User: A histidine sits on a helix in this site on an anti-sigma factor antagonist from Pseudonocardiaceae. What does a nanobody need to bind around it?

Target: MTDGNEPPTTRISDSPGSSTVHVELVSNDEGRITLCGEIDHGVAPQLDDALDQLLAEGADRLVVDFQRLSFFDSACISALVRAHARVTERGGTVKLVNVDQYAHRVLQISGLLPLFDIEPET

Starting nanobody: EVQLVESGGGLVQPGRSLTLSCAASGFTSEPYFMGWYRQAPGKQRELVAAIVRKFIAYADSVKGRFTISRDNAKNSIYLQMNSLRPEDTALYYCAAQEMTPSRRHYWGQGTQVTVSS

In silico complex, binder last:
């Protein structure tokens, strides 16, 4: 039985194949963006929106969580490059966490590994 | 000493084009990240376009109108700005970033672009 009282900012997909970006301010200066499902050109703008929200709230440490990510393309990569550029020009940091071997390989082939602090999946 | 010098700004009418140039010197190796930022009066500086090795990213507001390119032989990047609009009026900065772990940012002094009738 699903009663629909779930918060508007659902953090984790409720069904297979759902694709979304969740945002959370973890502390006064740290924000978390969780990538869920397939992040393509239709979904990647949500990452930009999430970053807009976090920067407006004063976050300067960004953590992008890949744990729920199943697929991403050049649109998502472009959004990550934009996030890096927008955060680091102000002296902030961007860390990618739970990066599995698939995502790591995509970033490696794209030449982007040195751009980010990367914490692999345990 | 690392230096970034922008040029090519000016006053232009809406719908016209400009090309900005940024000459980089003093780097011991090719900068990993290079980009263009802009700041309009009373606004925060914003990313316009970035290039990381061969990968290019644009702000949504300029996508399809602006093109960033790099000439490694001249240690330079360029910004071709087509279909200019009054809201593109800003001081345009070139930026470069060293690779990890340093990630030190370097900025040029900026070149003014004014789009006005």
């Amino acid at each position: 039985m699903t009663d629909g009282n779930e918060p508007p900012t659902t953090r984790i997909s409720d069904s297979p194949g759902s694709s979304t970006v969740h945002v959370e301010l973890v502390s006064n200066d740290e924000g978390r963006i969780t990538l869920c499902g397939e992040i393509d050109h239709g979904v990647a703008p949500q990452l930009d929106d999430a970053l807009d929200q976090l920067l407006a709230e004063g976050a300067d440490r960004l953590v992008v969580d890949f744990q729920r990510l199943s697929f991403f393309d050049s649109a998502c990569i472009s959004a990550l490059v934009r996030a890096h550029a927008r955060v680091t020009e102000r002296g902030g940091t961007v860390k990618l966490v739970n990066v599995d071997q698939y995502a790591h390989r995509v970033l490696q082939i794209s030449g982007l590994l040195p751009l980010f602090d990367i914490e692999p999946e345990t | 000493e690392v230096q970034l010098v922008e040029s090519g700004g000016g006053l232009v009418q809406p719908g016209r084009s400009l090309t900005l140039s940024c000459a980089a010197s003093g780097f011991t190796s090719e900068p990993y990240f290079m980009g263009w930022y802009r700041q309009a009066p009373g606004k925060q500086r914003e990313l316009v376009a970035a290039i990381v090795r061969k990968f290019i990213a644009y702000a949504d507001s300029v996508k399809g109108r602006f093109t960033i390119s790099r000439d490694n032989a001249k240690n330079s990047i360029y910004l071709q700005m087509n279909s200019l609009r009054p809201e593109d009026t800003a001081l345009y900065y070139c930026a470069a970033q060293e690779m990890t772990p340093s990630r030190r940012h370097y900025w040029g002094q900026g070149t003014q672009v004014t789009v006005s009738s």

Expert: All structures and binding effects here are computed, not measured. Numbering is sequential along each chain, without an antibody scheme. Mutations are in the binder, and their contact partners belong to the target. Each mutant is made from, and compared with, the best design so far.

User: Ala57 in CDR2 rests against target Ser78, Val81 and Arg82. Verdict on methionine in its place?

Expert: Strongly detrimental, by prediction. No reliable pose emerges; methionine may be too long to fit against this helix.

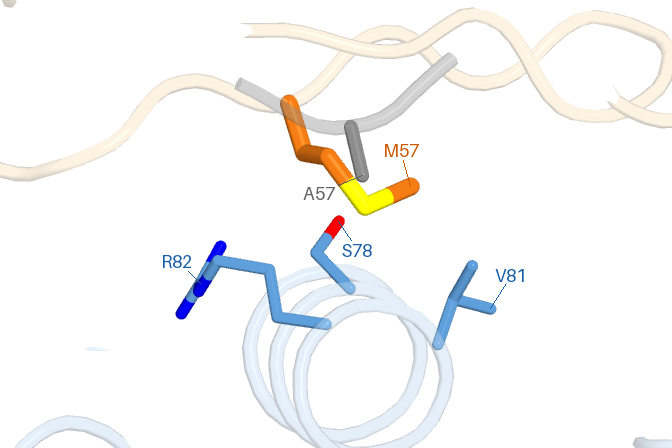
Methionine (orange) in place of Ala57 (gray), with target Ser78, Val81 and Arg82 (blue). These views use one predicted model apiece and draw its polar contacts as dashes; the text goes by what most predictions agree on, which may be fewer bonds.

User: Phe55 in CDR2 touches Ile77. Is the binder worse with methionine there?

Expert: Yes, it is predicted to bind far worse. Its placement is uncertain, but this greasy patch may need a broad, rigid ring.

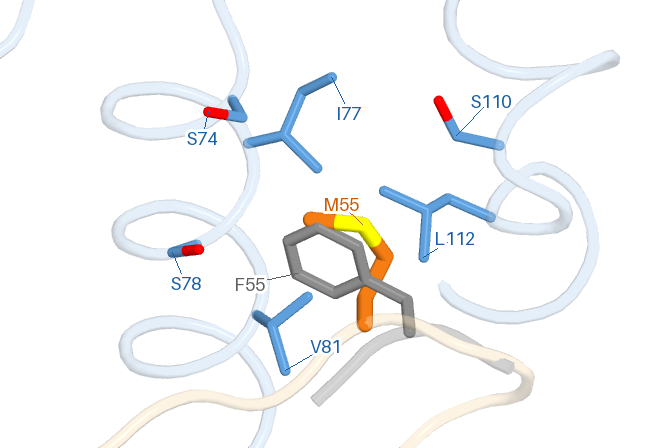
Methionine in place of Phe55, with target Ile77 and Leu112.

User: In CDR3, Gln97 hydrogen-bonds to that histidine, His84, while His105 touches Thr88 and Glu89. With tyrosine in place of Gln97 and glycine in place of His105, does binding drop?

Expert: Yes, predicted binding drops steeply. Without a dependable structure or separate mutants, neither change can take the blame.

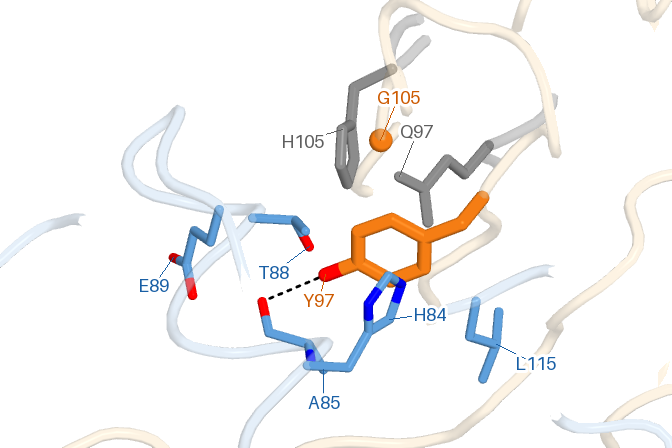
Tyrosine and glycine in place of Gln97 and His105, with target His84, Thr88 and Glu89.

User: Arg103 in CDR3 forms a salt bridge with Asp117. Does lysine in its place improve binding?

Expert: No, computed binding is on a par, so arginine stays. Lysine keeps the positive charge and the bridge, which probably suffices here.

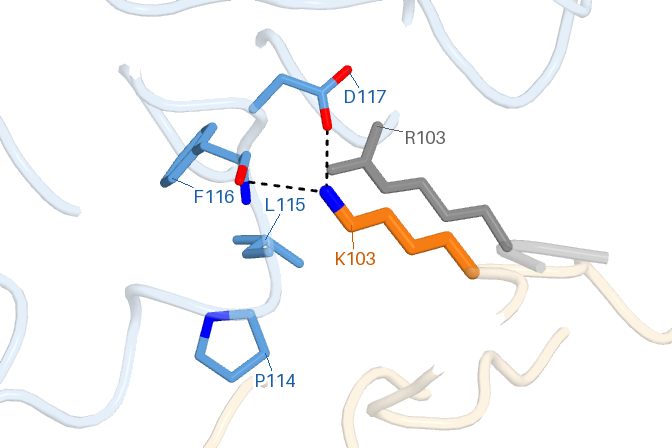
Lysine in place of Arg103, with target Asp117.

User: Phe33 in CDR1 touches His84 and Ala85; Lys54 in CDR2 has no steady partner. What are leucine in place of Phe33 and glutamine in place of Lys54 likely to do?

Expert: Greatly enhance predicted binding, so both carry forward. Leu33 meets target Leu115, Gln54 grazes Ser110, and binder Phe55 gains Ser74 and Leu112. The smaller leucine may let the surfaces settle together, though its effect is not isolated.

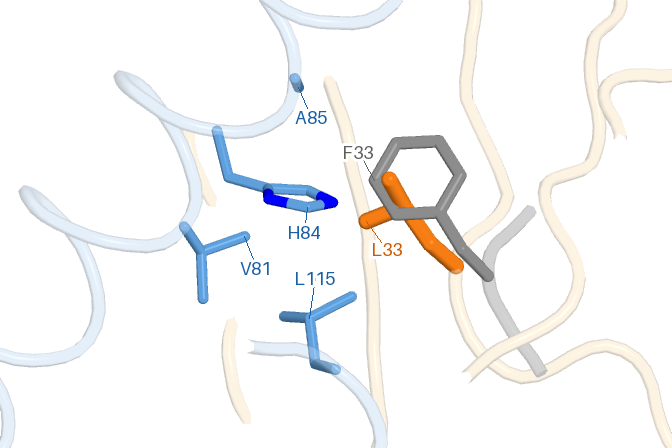
Leucine in place of Phe33, with target His84, Ala85 and Leu115.

User: Arg103 now hydrogen-bonds to Phe116's backbone and leans on Asp117. Tag glycine in its place: better, worse or tie.

Expert: Worse, as modelled. Glycine makes no lasting contact, presumably because reaching these residues takes a long side chain.

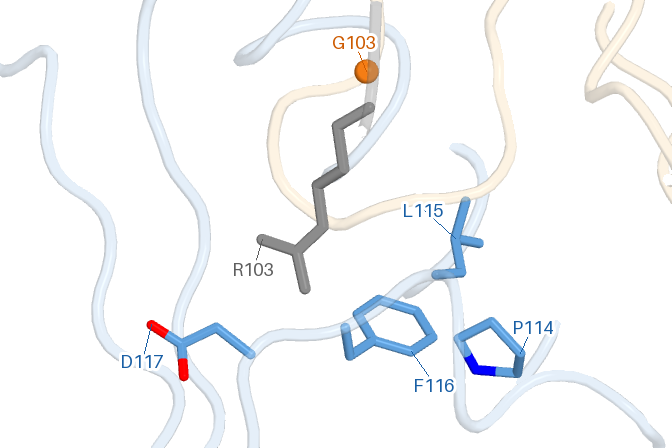
Glycine in place of Arg103, with target Phe116 and Asp117.

User: Thr100 in CDR3 touches Pro114 and hydrogen-bonds to its backbone. Verdict on serine in its place?

Expert: Beneficial, by prediction, and it is kept. Ser100 still touches Pro114, now bonding backbone to backbone. Shedding threonine's methyl group may ease the loop's approach.

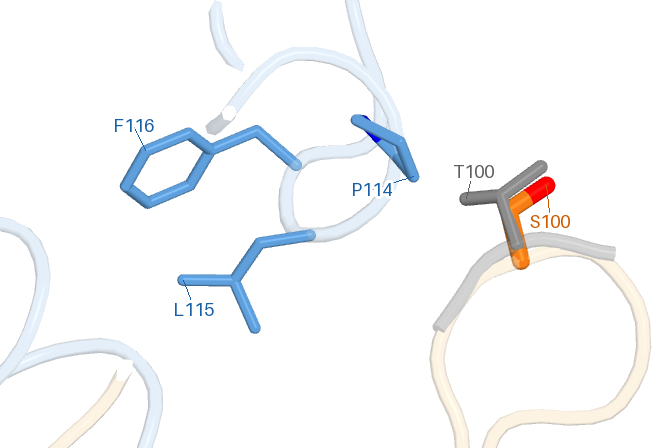
Serine in place of Thr100, with target Pro114.

User: Leu33 touches Leu115, and CDR3's Met99 covers Pro114 and Leu115. Is the binder worse with valine in place of each?

Expert: Yes, it is expected to bind far worse. Val99 keeps both partners, but Val33 only brushes His84 and Leu115, and binder Gln97 loses its bond to His84. Valine may be too short at either position.

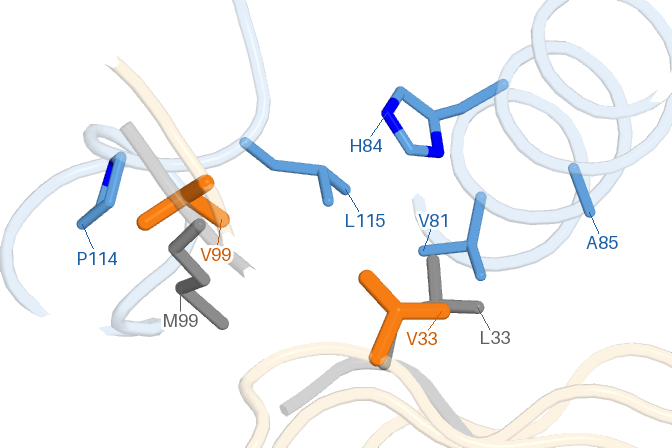
Valine in place of both Leu33 and Met99, with target His84, Pro114 and Leu115.

User: Ser29 in CDR1 has no steady contact; Tyr58 in CDR2 hydrogen-bonds through its backbone to Arg82. With valine in place of Ser29 and leucine in place of Tyr58, does binding drop?

Expert: No, predicted binding climbs, and both are kept. Val29 still lacks a partner and Leu58 retains the backbone bond, so their contacts do not explain the gain.

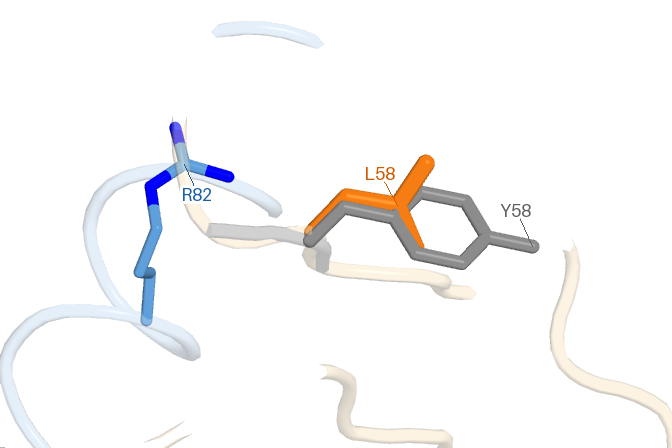
Leucine in place of Tyr58, with target Arg82.

User: Ala57 touches Val81 and Arg82; Met99 touches Pro114 and Leu115. Do glutamine in place of Ala57 and threonine in place of Met99 improve binding?

Expert: No, computed binding declines sharply, with no trustworthy pose. Crowding at 57 or lost hydrophobic reach at 99 could be responsible.

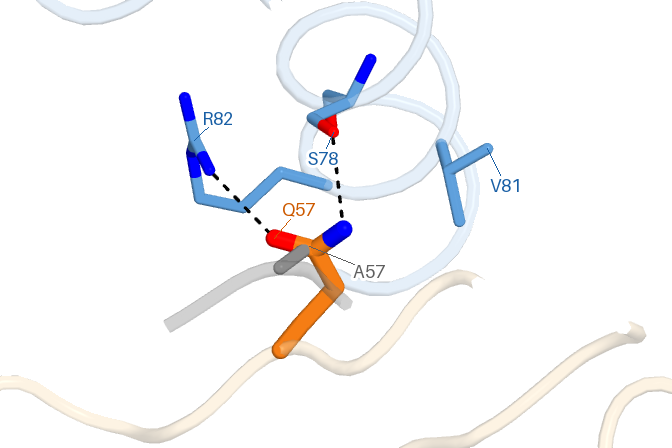
Glutamine in place of Ala57, with target Val81 and Arg82.

User: The backbone of Ile56 in CDR2 bonds to Ser78, and Arg103 bonds to the backbones of Leu115 and Phe116. What are valine in place of Ile56 and glutamine in place of Arg103 likely to do?

Expert: Greatly diminish predicted binding. The complex cannot be placed with confidence. Losing arginine's charge and reach may matter, but valine could contribute too.

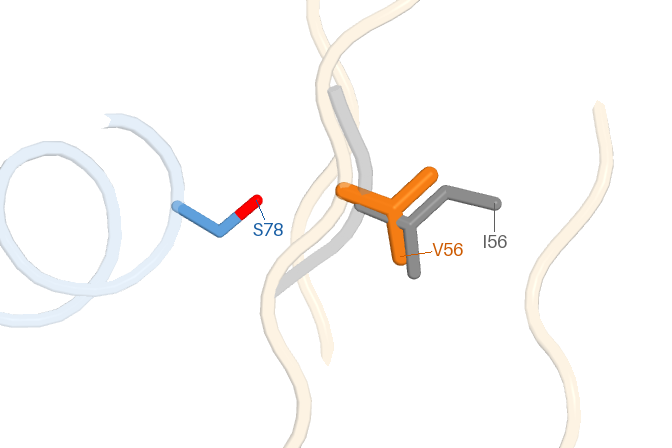
Valine in place of Ile56, laid onto the earlier design's pose, with target Ser78.

User: Ala57 sits against Val81 and Arg82, and Leu58's backbone bonds to Arg82. Tag valine in place of Ala57 plus tryptophan in place of Leu58: better, worse or tie.

Expert: A predicted tie, so neither is adopted. Val57 adds contact with Ser78, while binder Ile56 loses its bond there. Compact valine apparently fits, and Trp58 keeps a bond that needs only its backbone.

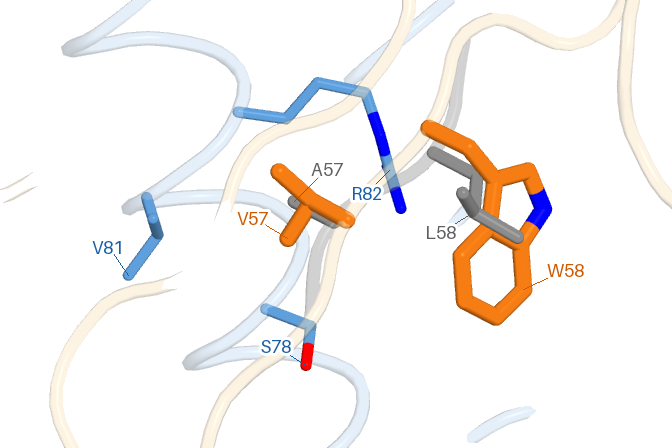
Valine and tryptophan in place of Ala57 and Leu58, with target Ser78, Val81 and Arg82.

User: Ile56 bonds to Ser78, and Met99 lies on Pro114 and Leu115. Verdict on glutamine in place of Ile56 with lysine in place of Met99?

Expert: Strongly detrimental, as modelled. Gln56 keeps the backbone bond, but Lys99 loses Leu115. A charge may suit this nonpolar patch poorly, though the two effects cannot be separated.

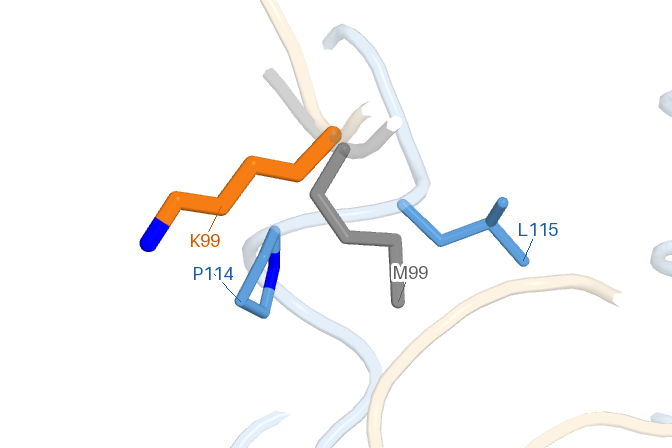
Lysine in place of Met99, with target Pro114 and Leu115.

User: Phe55 spans Ser74, Ile77, Ser110 and Leu112; Met99 meets Pro114 and Leu115. Is the binder worse with leucine in place of Phe55 and isoleucine in place of Met99?

Expert: Yes, predicted binding is far worse. Ile99 keeps both partners, while Leu55 reaches only Ile77 and Val81. Losing the ring is a plausible cause, consistent with the earlier methionine mutant at 55.

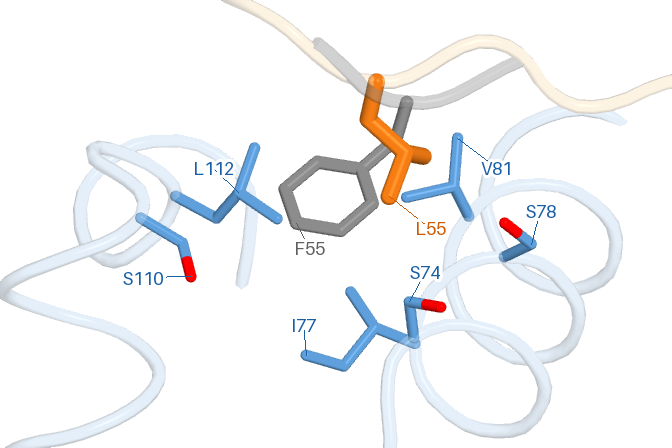
Leucine in place of Phe55, with target Ile77, Val81 and Leu112.

User: In CDR2, Ala50 grazes Ala85, and Arg53 rests on Gly111 and bonds to its backbone. With phenylalanine in place of Ala50 and glutamine in place of Arg53, does binding drop?

Expert: Yes, computed binding drops heavily, leaving no convincing pose. The ring may crowd the helix, or glutamine may miss the target's loop.

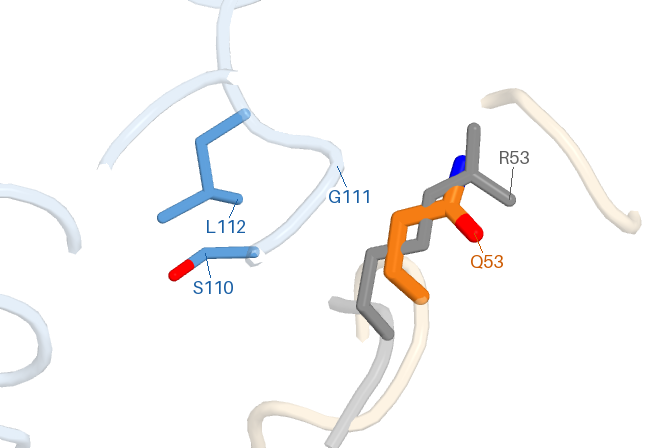
Glutamine in place of Arg53, with target Gly111.

User: Leu33 touches Ala85 and Leu115, and Ile56 bonds to Ser78. Do valine in place of Leu33 and leucine in place of Ile56 improve binding?

Expert: No, predicted binding declines greatly. Leu56 keeps the backbone bond, but Val33 only skims Leu115, and binder Gln97 again loses its bond to His84. Both Val33 mutants suggest insufficient reach, though neither isolates it.

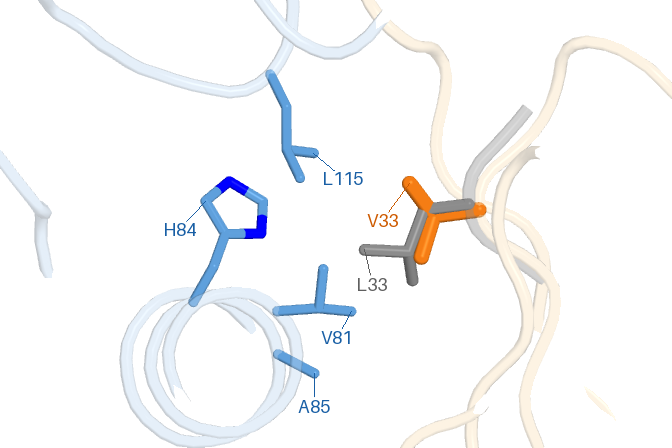
Valine in place of Leu33, with target Ala85 and Leu115.

User: Which design ranks highest overall?

Expert: The one carrying Val29, Leu33, Gln54, Leu58 and Ser100, predicted to bind far better than the start: EVQLVESGGGLVQPGRSLTLSCAASGFTVEPYLMGWYRQAPGKQRELVAAIVRQFIALADSVKGRFTISRDNAKNSIYLQMNSLRPEDTALYYCAAQEMSPSRRHYWGQGTQVTVSS

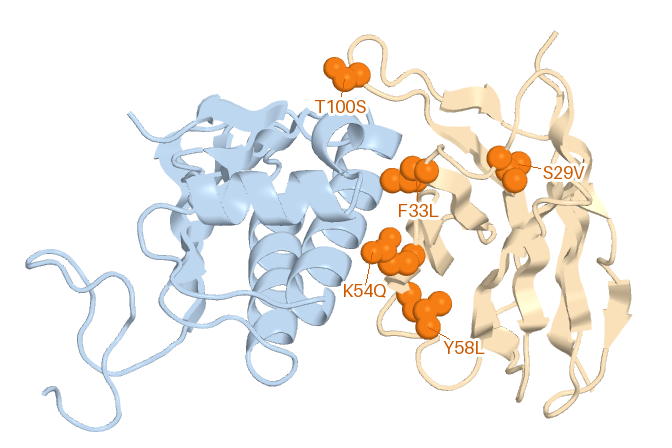
The final complex, with the target pale blue, the binder pale orange and side chains differing from the start as orange spheres.

User: What does this target want from a binder?

Expert: The predictions favor well-fitted hydrophobic side chains: aromatic Phe55 against target Ile77 and Leu112, and a small residue at 57 against Val81 and Arg82. Leu33 and Met99 also appear to suit target Leu115, although that evidence comes from paired mutations.

Around this core, they favor serine at 100 beside target Pro114 and a long, positive side chain at 103 near Phe116 and Asp117. The best model also keeps hydrogen bonds from binder Gln97 to His84 and Thr88, from Arg53 to Gly111, and from the CDR2 backbone to Ser78 and Arg82.

They argue against long side chains at 57, losing the ring at 55 and glycine at 103, and more tentatively against valine at 33 or replacing Met99.